User: The target is an RNA-binding protein from Sphingobacterium.

Target sequence: MEVDVIEAFWNKFQDQNSEHTQVEIPPSYYFCDNQKDADECAELVQKGIKQATTHSLSGLQINEEKLPAIGDLAIVTGWDGTPKAIIKTIKVEIVQFKDITPEYAFIEGEGDKSLGYWQEVHWAYYTRELSELNLKPTIDMELVCEYFETIWPKI

Starting nanobody sequence: EVQLVESGGGLVQPGRSLTLSCAASGFISSDRYMTWYRQAPGKQRELVAFIAGGDTDYADSVKGRFTISRDNAKNSIYLQMNSLRPEDTALYYCAAPRGEGDLSGDDGLYWGQGTQVTVSS

A model of the two together, with the target as the first chain:
């Protein structure tokens, strides 16, 4: 089911966006590490409210993932793998946790879009991410701020 | 709603110590993320220390010199500042995340009014 649903979603996008007919199907994934947050984030992306995601540099290195690059495409799914949106990376910045601004928290668009919400949720997330290696996040840790726009469905 | 009141600031010579206090009115769970920030003249506010439960961390600029601690019985957090330097001169604020559904506070945080620390010879 996952392969058929993702491929069908991508093909529908390609049918309506001829400039992408030669583009290989991009990676698909959900945000966060639980159903509630993943489904909420996908909805926010569909609405154009969530316009960024923030990786820890350590997390990318541990998982042997490359840094996001401007122009990268991705299919955002809900927790169950159902495709919800296509996003395109438009900007990438590396900043320290302590240097995340209220303006960036608003762009990331989660919860009440405030810095306080952003800090508490992301500290908790990075704590879970690093705990498997007996590591803890730090306020000086480097974060990769990936800005994106939702290109499908159109807002 | 939570109110935060900082105290303990002052003028000190380089190399000396101060202890800042932040007393909270209203309930803040001992597991909640509480922080100290500072803002020097003409600079942006910066996060210097945090505490949540038993976990603490510090900005590199103050690591080894500053210690954050929490007294749940007094509903207070503290910042012990040792080996103070002129670059530590700033207005120091404590902050706490607002409760779910509470829209008061700035940037999703309750802030105190701050306490001034001035380090000069």
């Amino acid at each position: 089911m996952e392969v058929d649903v993702i491929e069908a979603f991508w093909n529908k996008f390609q049918d309506q966006n001829s400039e992408h007919t030669q583009v290989e199907i991009p990676p698909s994934y959900y945000f966060c590490d639980n159903q509630k947050d993943a489904d909420e984030c996908a909805e926010l992306v569909q609405k154009g409210i969530k316009q960024a995601t923030t990786h820890s540099l350590s997390g990318l290195q541990i998982n042997e993932e490359k840094l996001p690059a401007i122009g990268d495409l991705a299919i955002v799914t809900g927790w169950d793998g159902t495709p919800k949106a296509i996003i395109k990376t438009i900007k990438v910045e590396i900043v320290q946790f302590k240097d995340i601004t209220p303006e960036y928290a608003f762009i990331e668009g989660e919860g009440d879009k405030s810095l306080g919400y952003w800090q508490e949720v992301h500290w908790a997330y990075y704590t879970r991410e690093l705990s498997e290696l007996n590591l803890k996040p730090t306020i000086d840790m480097e974060l990769v701020c990936e800005y994106f726009e939702t290109i499908w469905p159109k807002i | 709603e939570v109110q935060l009141v900082e105290s303990g600031g002052g003028l000190v010579q380089p190399g000396r110590s101060l202890t800042l206090s932040c007393a909270a009115s209203g309930f803040i769970s001992s597991d909640r993320y509480m922080t100290w920030y500072r803002q020097a003249p003409g600079k942006q506010r910066e996060l210097v220390a945090f505490i949540a439960g038993g976990d603490t961390d510090y900005a590199d600029s103050v690591k080894g010199r500053f210690t954050i601690s929490r007294d749940n019985a007094k509903n207070s957090i503290y910042l012990q500042m040792n080996s103070l330097r002129p670059e530590d001169t700033a207005l120091y604020y404590c902050a706490a995340p607002r409760g779910e559904g509470d829209l008061s506070g700035d940037d999703g945080l309750y802030w105190g009014q701050g306490t001034q620390v001035t380090v000069s010879s």

Advisor: All structures and binding outcomes discussed here are computed predictions, not laboratory measurements.

User: Numbering each chain sequentially, what does the binder swap Y33R do?

Advisor: The variant is predicted to bind far worse. Y33, in CDR1, rests against the target's Q119, and with arginine the binder has no reliable placement. A flexible, charged chain may be a poor substitute for the flat ring.

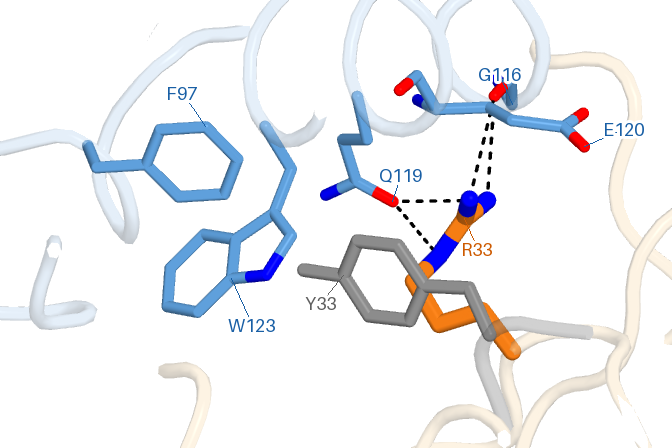
Y33R is shown with the old side chain gray, the new one orange and target residues, including Q119 and E120, blue. Only one of the repeated predictions is pictured each time, with dashes for its possible hydrogen bonds; the discussion ignores those that don't recur across predictions.

User: What if Y33R comes with D57S?

Advisor: Again the modelled interface deteriorates sharply. D57, in CDR2, touches the target's T138 and hydrogen-bonds to the backbone of its I139. The variant's position is too uncertain to reveal what serine does.

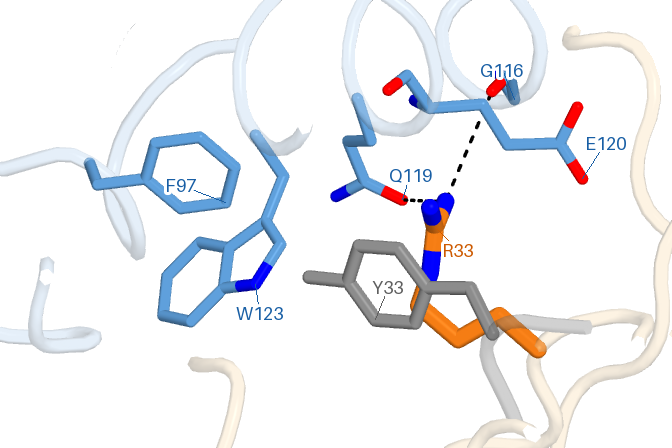
Y33R appears beside target residues G116, Q119, E120 and W123.

User: How about R32H with D57Q?

Advisor: Predicted binding is much worse, with no dependable pose. R32, in CDR1, forms a salt bridge with the target's E120, which a shorter, mostly neutral histidine probably cannot keep. Glutamine also lengthens side chain 57, so either swap could be responsible.

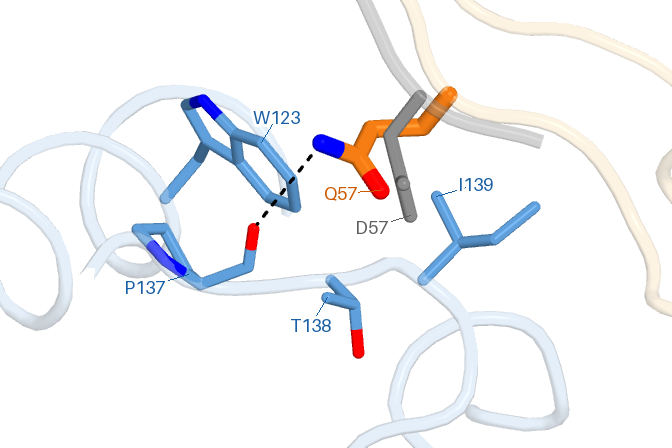
D57Q is drawn with target residues W123, T138 and I139.

User: And F50H with D57E?

Advisor: This pair is also predicted to bind far worse, and no clear binding mode emerges. F50, in CDR2, lies against the target's W123 and I139. That hydrophobic patch may disfavor polar histidine, though the longer glutamate could contribute.

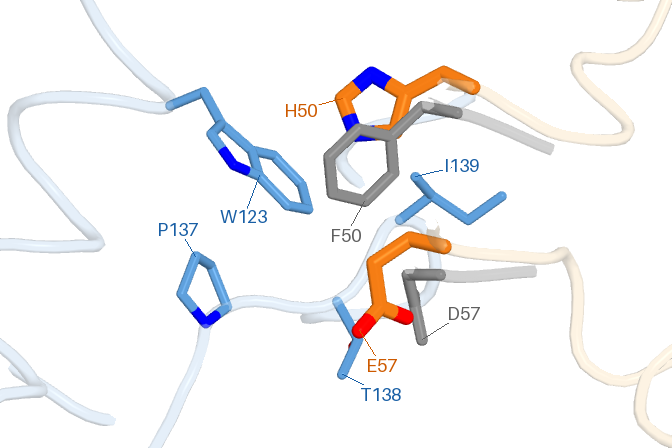
D57E and F50H are shown near target residues W123, T138 and I139.

User: What happens with F50D and D107T?

Advisor: The modelled interface deteriorates greatly, leaving the binder's placement unresolved. D107, in CDR3, touches the target's P102 and forms backbone-to-backbone hydrogen bonds with its L115 and G116. Branched threonine might disturb that arrangement, but its effect is entangled with the loss of the binder's F50 ring.

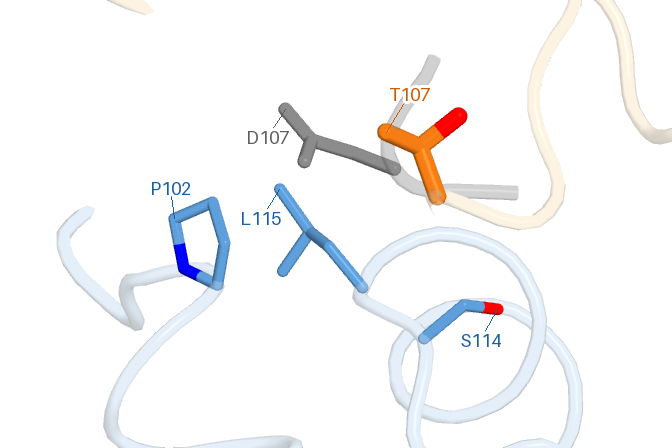
D107T is overlaid on the earlier design's pose, near target residues P102, S114 and L115.

User: And F50D alone?

Advisor: It is enough to make predicted binding far worse, again without a trustworthy pose. The likely cost is putting a charge against the target's W123 and I139 while removing the ring that covers them.

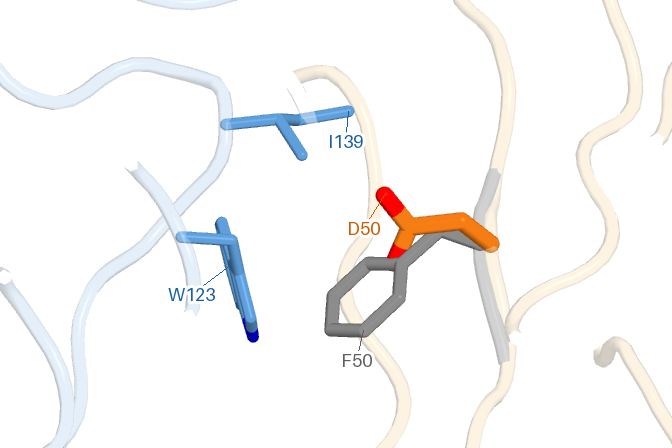
F50D is laid onto the earlier design's pose beside target residues W123 and I139.

User: What does S104G do?

Advisor: The modelled interface improves, making this the best design so far. Neither serine nor glycine at this CDR3 position keeps a steady contact with the target, but the binder's Y33 gains hydrogen bonds to the target's Q119 and G116 backbone. Glycine permits more backbone shapes, so it may help indirectly by letting the loop settle.

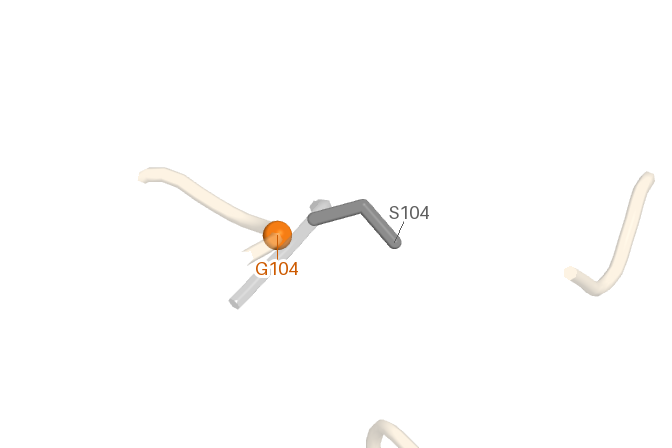
S104G is shown with no target residue near enough to draw.

User: Keeping G104, what about F50L with D107E?

Advisor: This variant is predicted to bind better, and both swaps carry forward. Leucine still covers the target's W123 and I139, while glutamate retains the contacts with its P102, L115 and G116. The binder's Y33 and D57 now also meet W123, and its framework L47 reaches the target's F97, although Y33 loses its bond to G116. Broader packing may explain the gain, but neither swap can take sole credit.

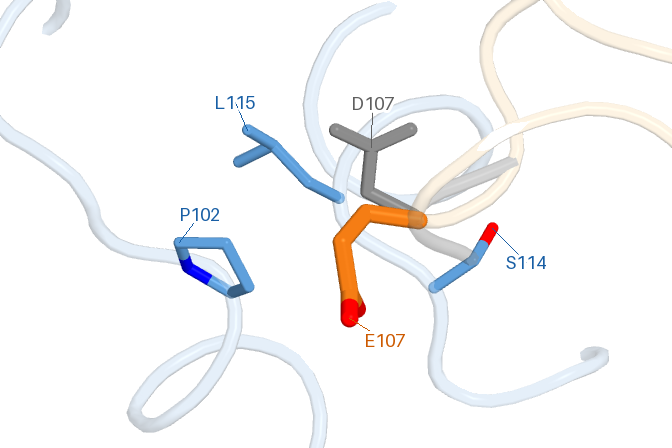
D107E appears with target residues P102, S114 and L115.

User: How do Y33R and D57S fare on this background?

Advisor: Predicted binding is worse than for the best design so far. R33 hydrogen-bonds to the target's G116 and Q119 and forms a salt bridge with its E120, but lacks tyrosine's packing against E120 and W123. S57 keeps the bond to the target's I139 backbone with less packing. The binder's L47 and P97 also lose touch with the target's F97 and E120, respectively. The added polar contacts apparently do not repay these losses.

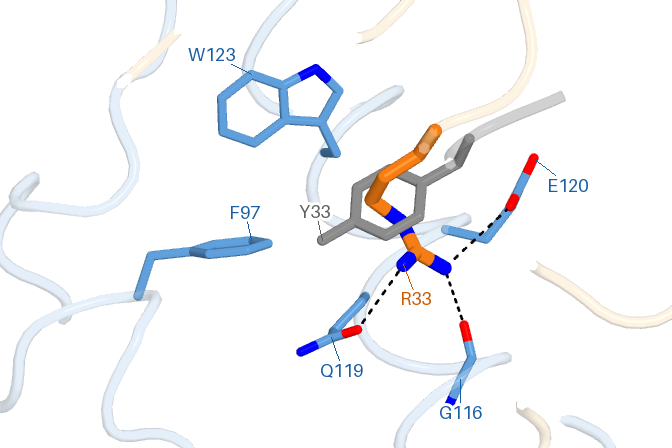
Y33R is drawn among target residues G116, Q119, E120 and W123.

User: What about R32A with L50T?

Advisor: The modelled interface deteriorates severely, and the binder cannot be placed with confidence. Alanine cannot form the salt bridge to the target's E120, and threonine offers its W123 and I139 less hydrophobic surface. Either loss could matter.

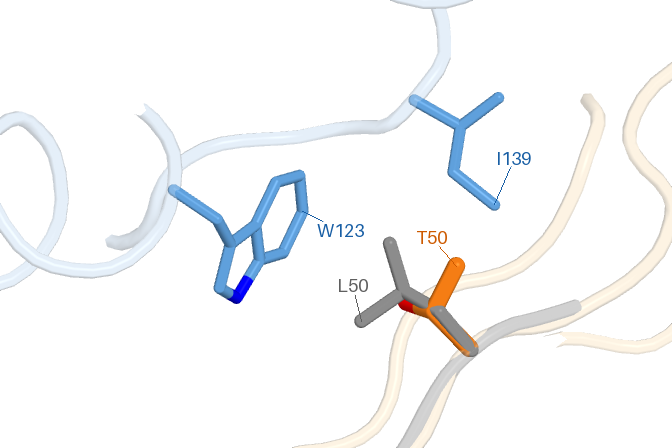
L50T is superimposed on the earlier design's pose, with target residues W123 and I139.

User: And A52I with E107Y?

Advisor: The pair is predicted to bind worse. Position 52, in CDR2, only grazes the target's W123 with either side chain, and Y107 keeps glutamate's contacts. Elsewhere, the binder's Y33 regains its bond to the target's G116 but leaves W123, and the binder's P97 leaves the target's E120. These shifts do not clearly explain the result.

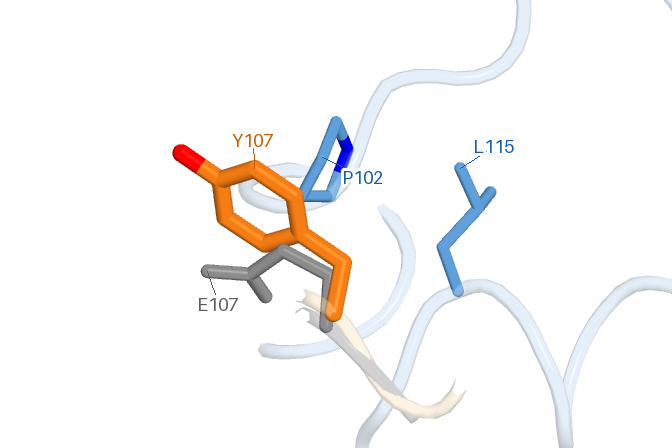
E107Y is shown next to target residues P102 and L115.

User: What if A52I is paired with R98Y?

Advisor: Predicted binding becomes far worse. I52 now rests against the target's W123, but CDR3 loses the salt bridge from R98 to the target's D112, and tyrosine finds no lasting contact. The binder's Y33 and P97 lose the same packing as in the previous variant. The missing charge pair is the likeliest cause, though R98Y is not isolated.

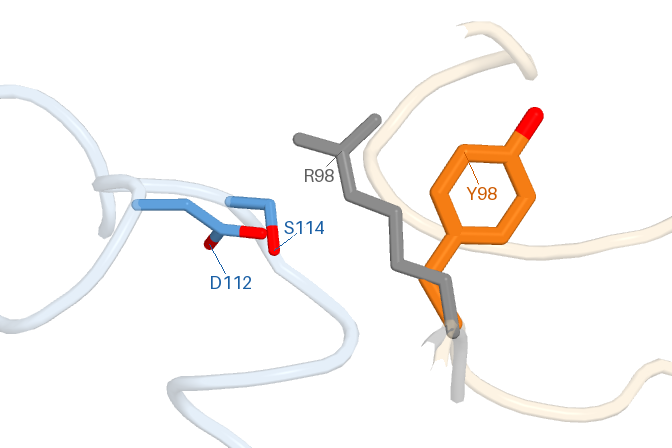
R98Y appears near target residues D112 and S114.

User: How about D57P with E107S?

Advisor: The modelled interface deteriorates. S107 preserves the existing contacts, but proline gives up the hydrogen bond to the target's I139 backbone and the contact with its T138. The binder's Y33 also loses its bond to the target's Q119, and the binder's P97 parts from the target's E120. Proline's lack of a polar side chain may matter, though serine could share the blame.

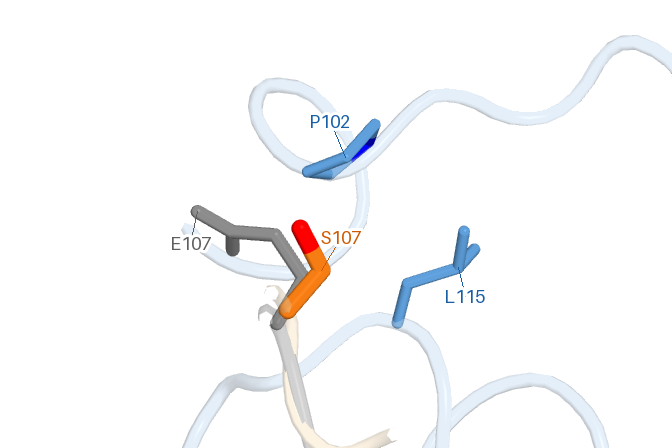
E107S is drawn beside target residues P102 and L115.

User: What does Y33R alone do to the best design so far?

Advisor: It is predicted to bind far worse, with no settled pose. Here tyrosine hydrogen-bonds to the target's Q119 and lies against its Q119, E120 and W123, a combination arginine seems unable to match. The drop is smaller when D57S accompanies it on this background, suggesting that serine cushions the loss.

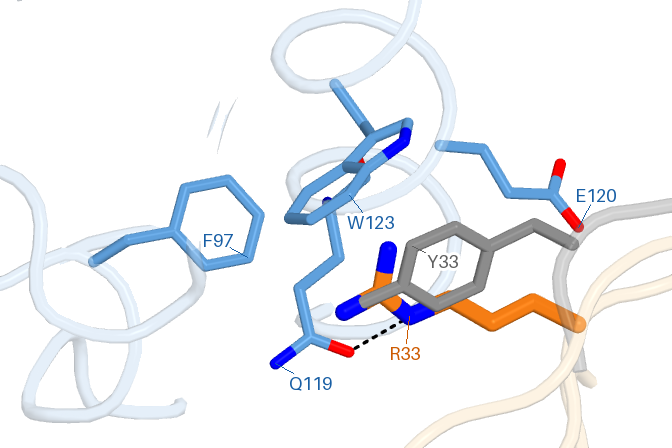
Y33R is shown with target residues F97, Q119, E120 and W123.

User: And L50F with D57S?

Advisor: The modelled interface improves, and both swaps are kept. The restored F50 reaches the target's F97 as well as its W123 and I139. S57 leaves W123 but holds the backbone bond to I139, so that bond evidently needs no charge. The binder's D55 gains packing against the target's K136, and its Y33 regains the bond to the target's G116, while its Y33, L47 and P97 each shed some packing. The larger ring and smaller serine may complement each other, but their contributions are not separated.

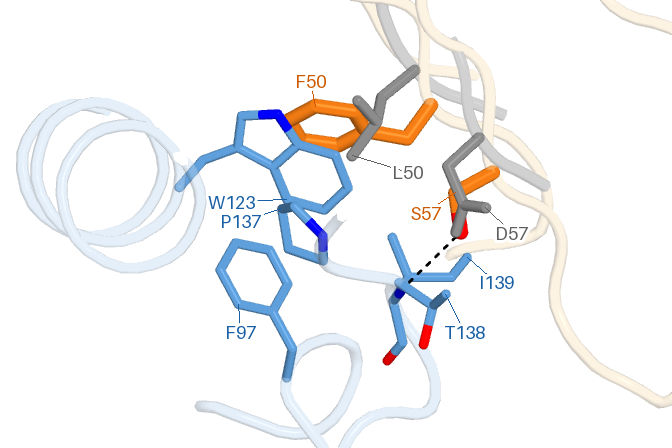
D57S and L50F appear with target residues F97, W123, T138 and I139.

User: Which design is best overall?

Advisor: That last variant, which carries D57S, S104G and D107E and is predicted to bind far better than the start, with a confidently modelled interface.

Its sequence is: EVQLVESGGGLVQPGRSLTLSCAASGFISSDRYMTWYRQAPGKQRELVAFIAGGDTSYADSVKGRFTISRDNAKNSIYLQMNSLRPEDTALYYCAAPRGEGDLGGDEGLYWGQGTQVTVSS

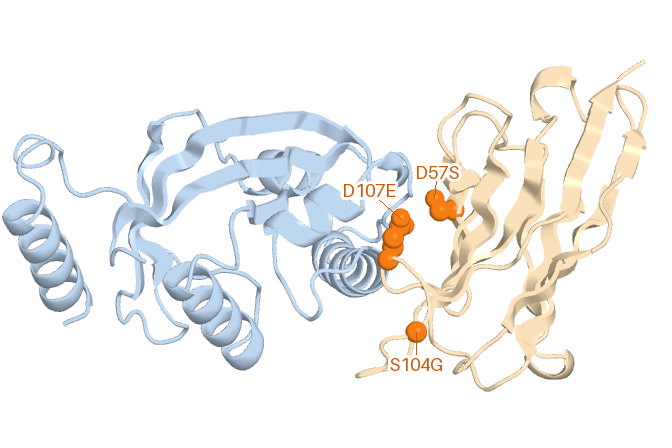
The whole final complex shows the target in pale blue, the binder in pale orange and the side chains that differ from the start as orange spheres.

User: What does this target want from a binder?

Advisor: The predictions favor a hydrophobic side chain, phenylalanine or leucine, at binder position 50 against the target's W123 and I139, and tyrosine at 33 against its Q119 and E120. They also favor keeping the salt bridges from the binder's R32 and R98 to the target's E120 and D112, although that evidence comes from paired swaps.

Binder position 57 appears to suit a short hydrogen-bonding side chain, serine or aspartate. In CDR3, glycine is favored at 104, while 107, glutamate in the best design, bonds through its backbone, so its side-chain preference is less certain. The binder's Y37, L47, D55, A59, D60 and L109 also make contact but are not varied.

The predictions argue against arginine at binder position 33 and aspartate at 50. More tentatively, they discourage other polar residues at 50, isoleucine at 52, and proline or longer side chains at 57.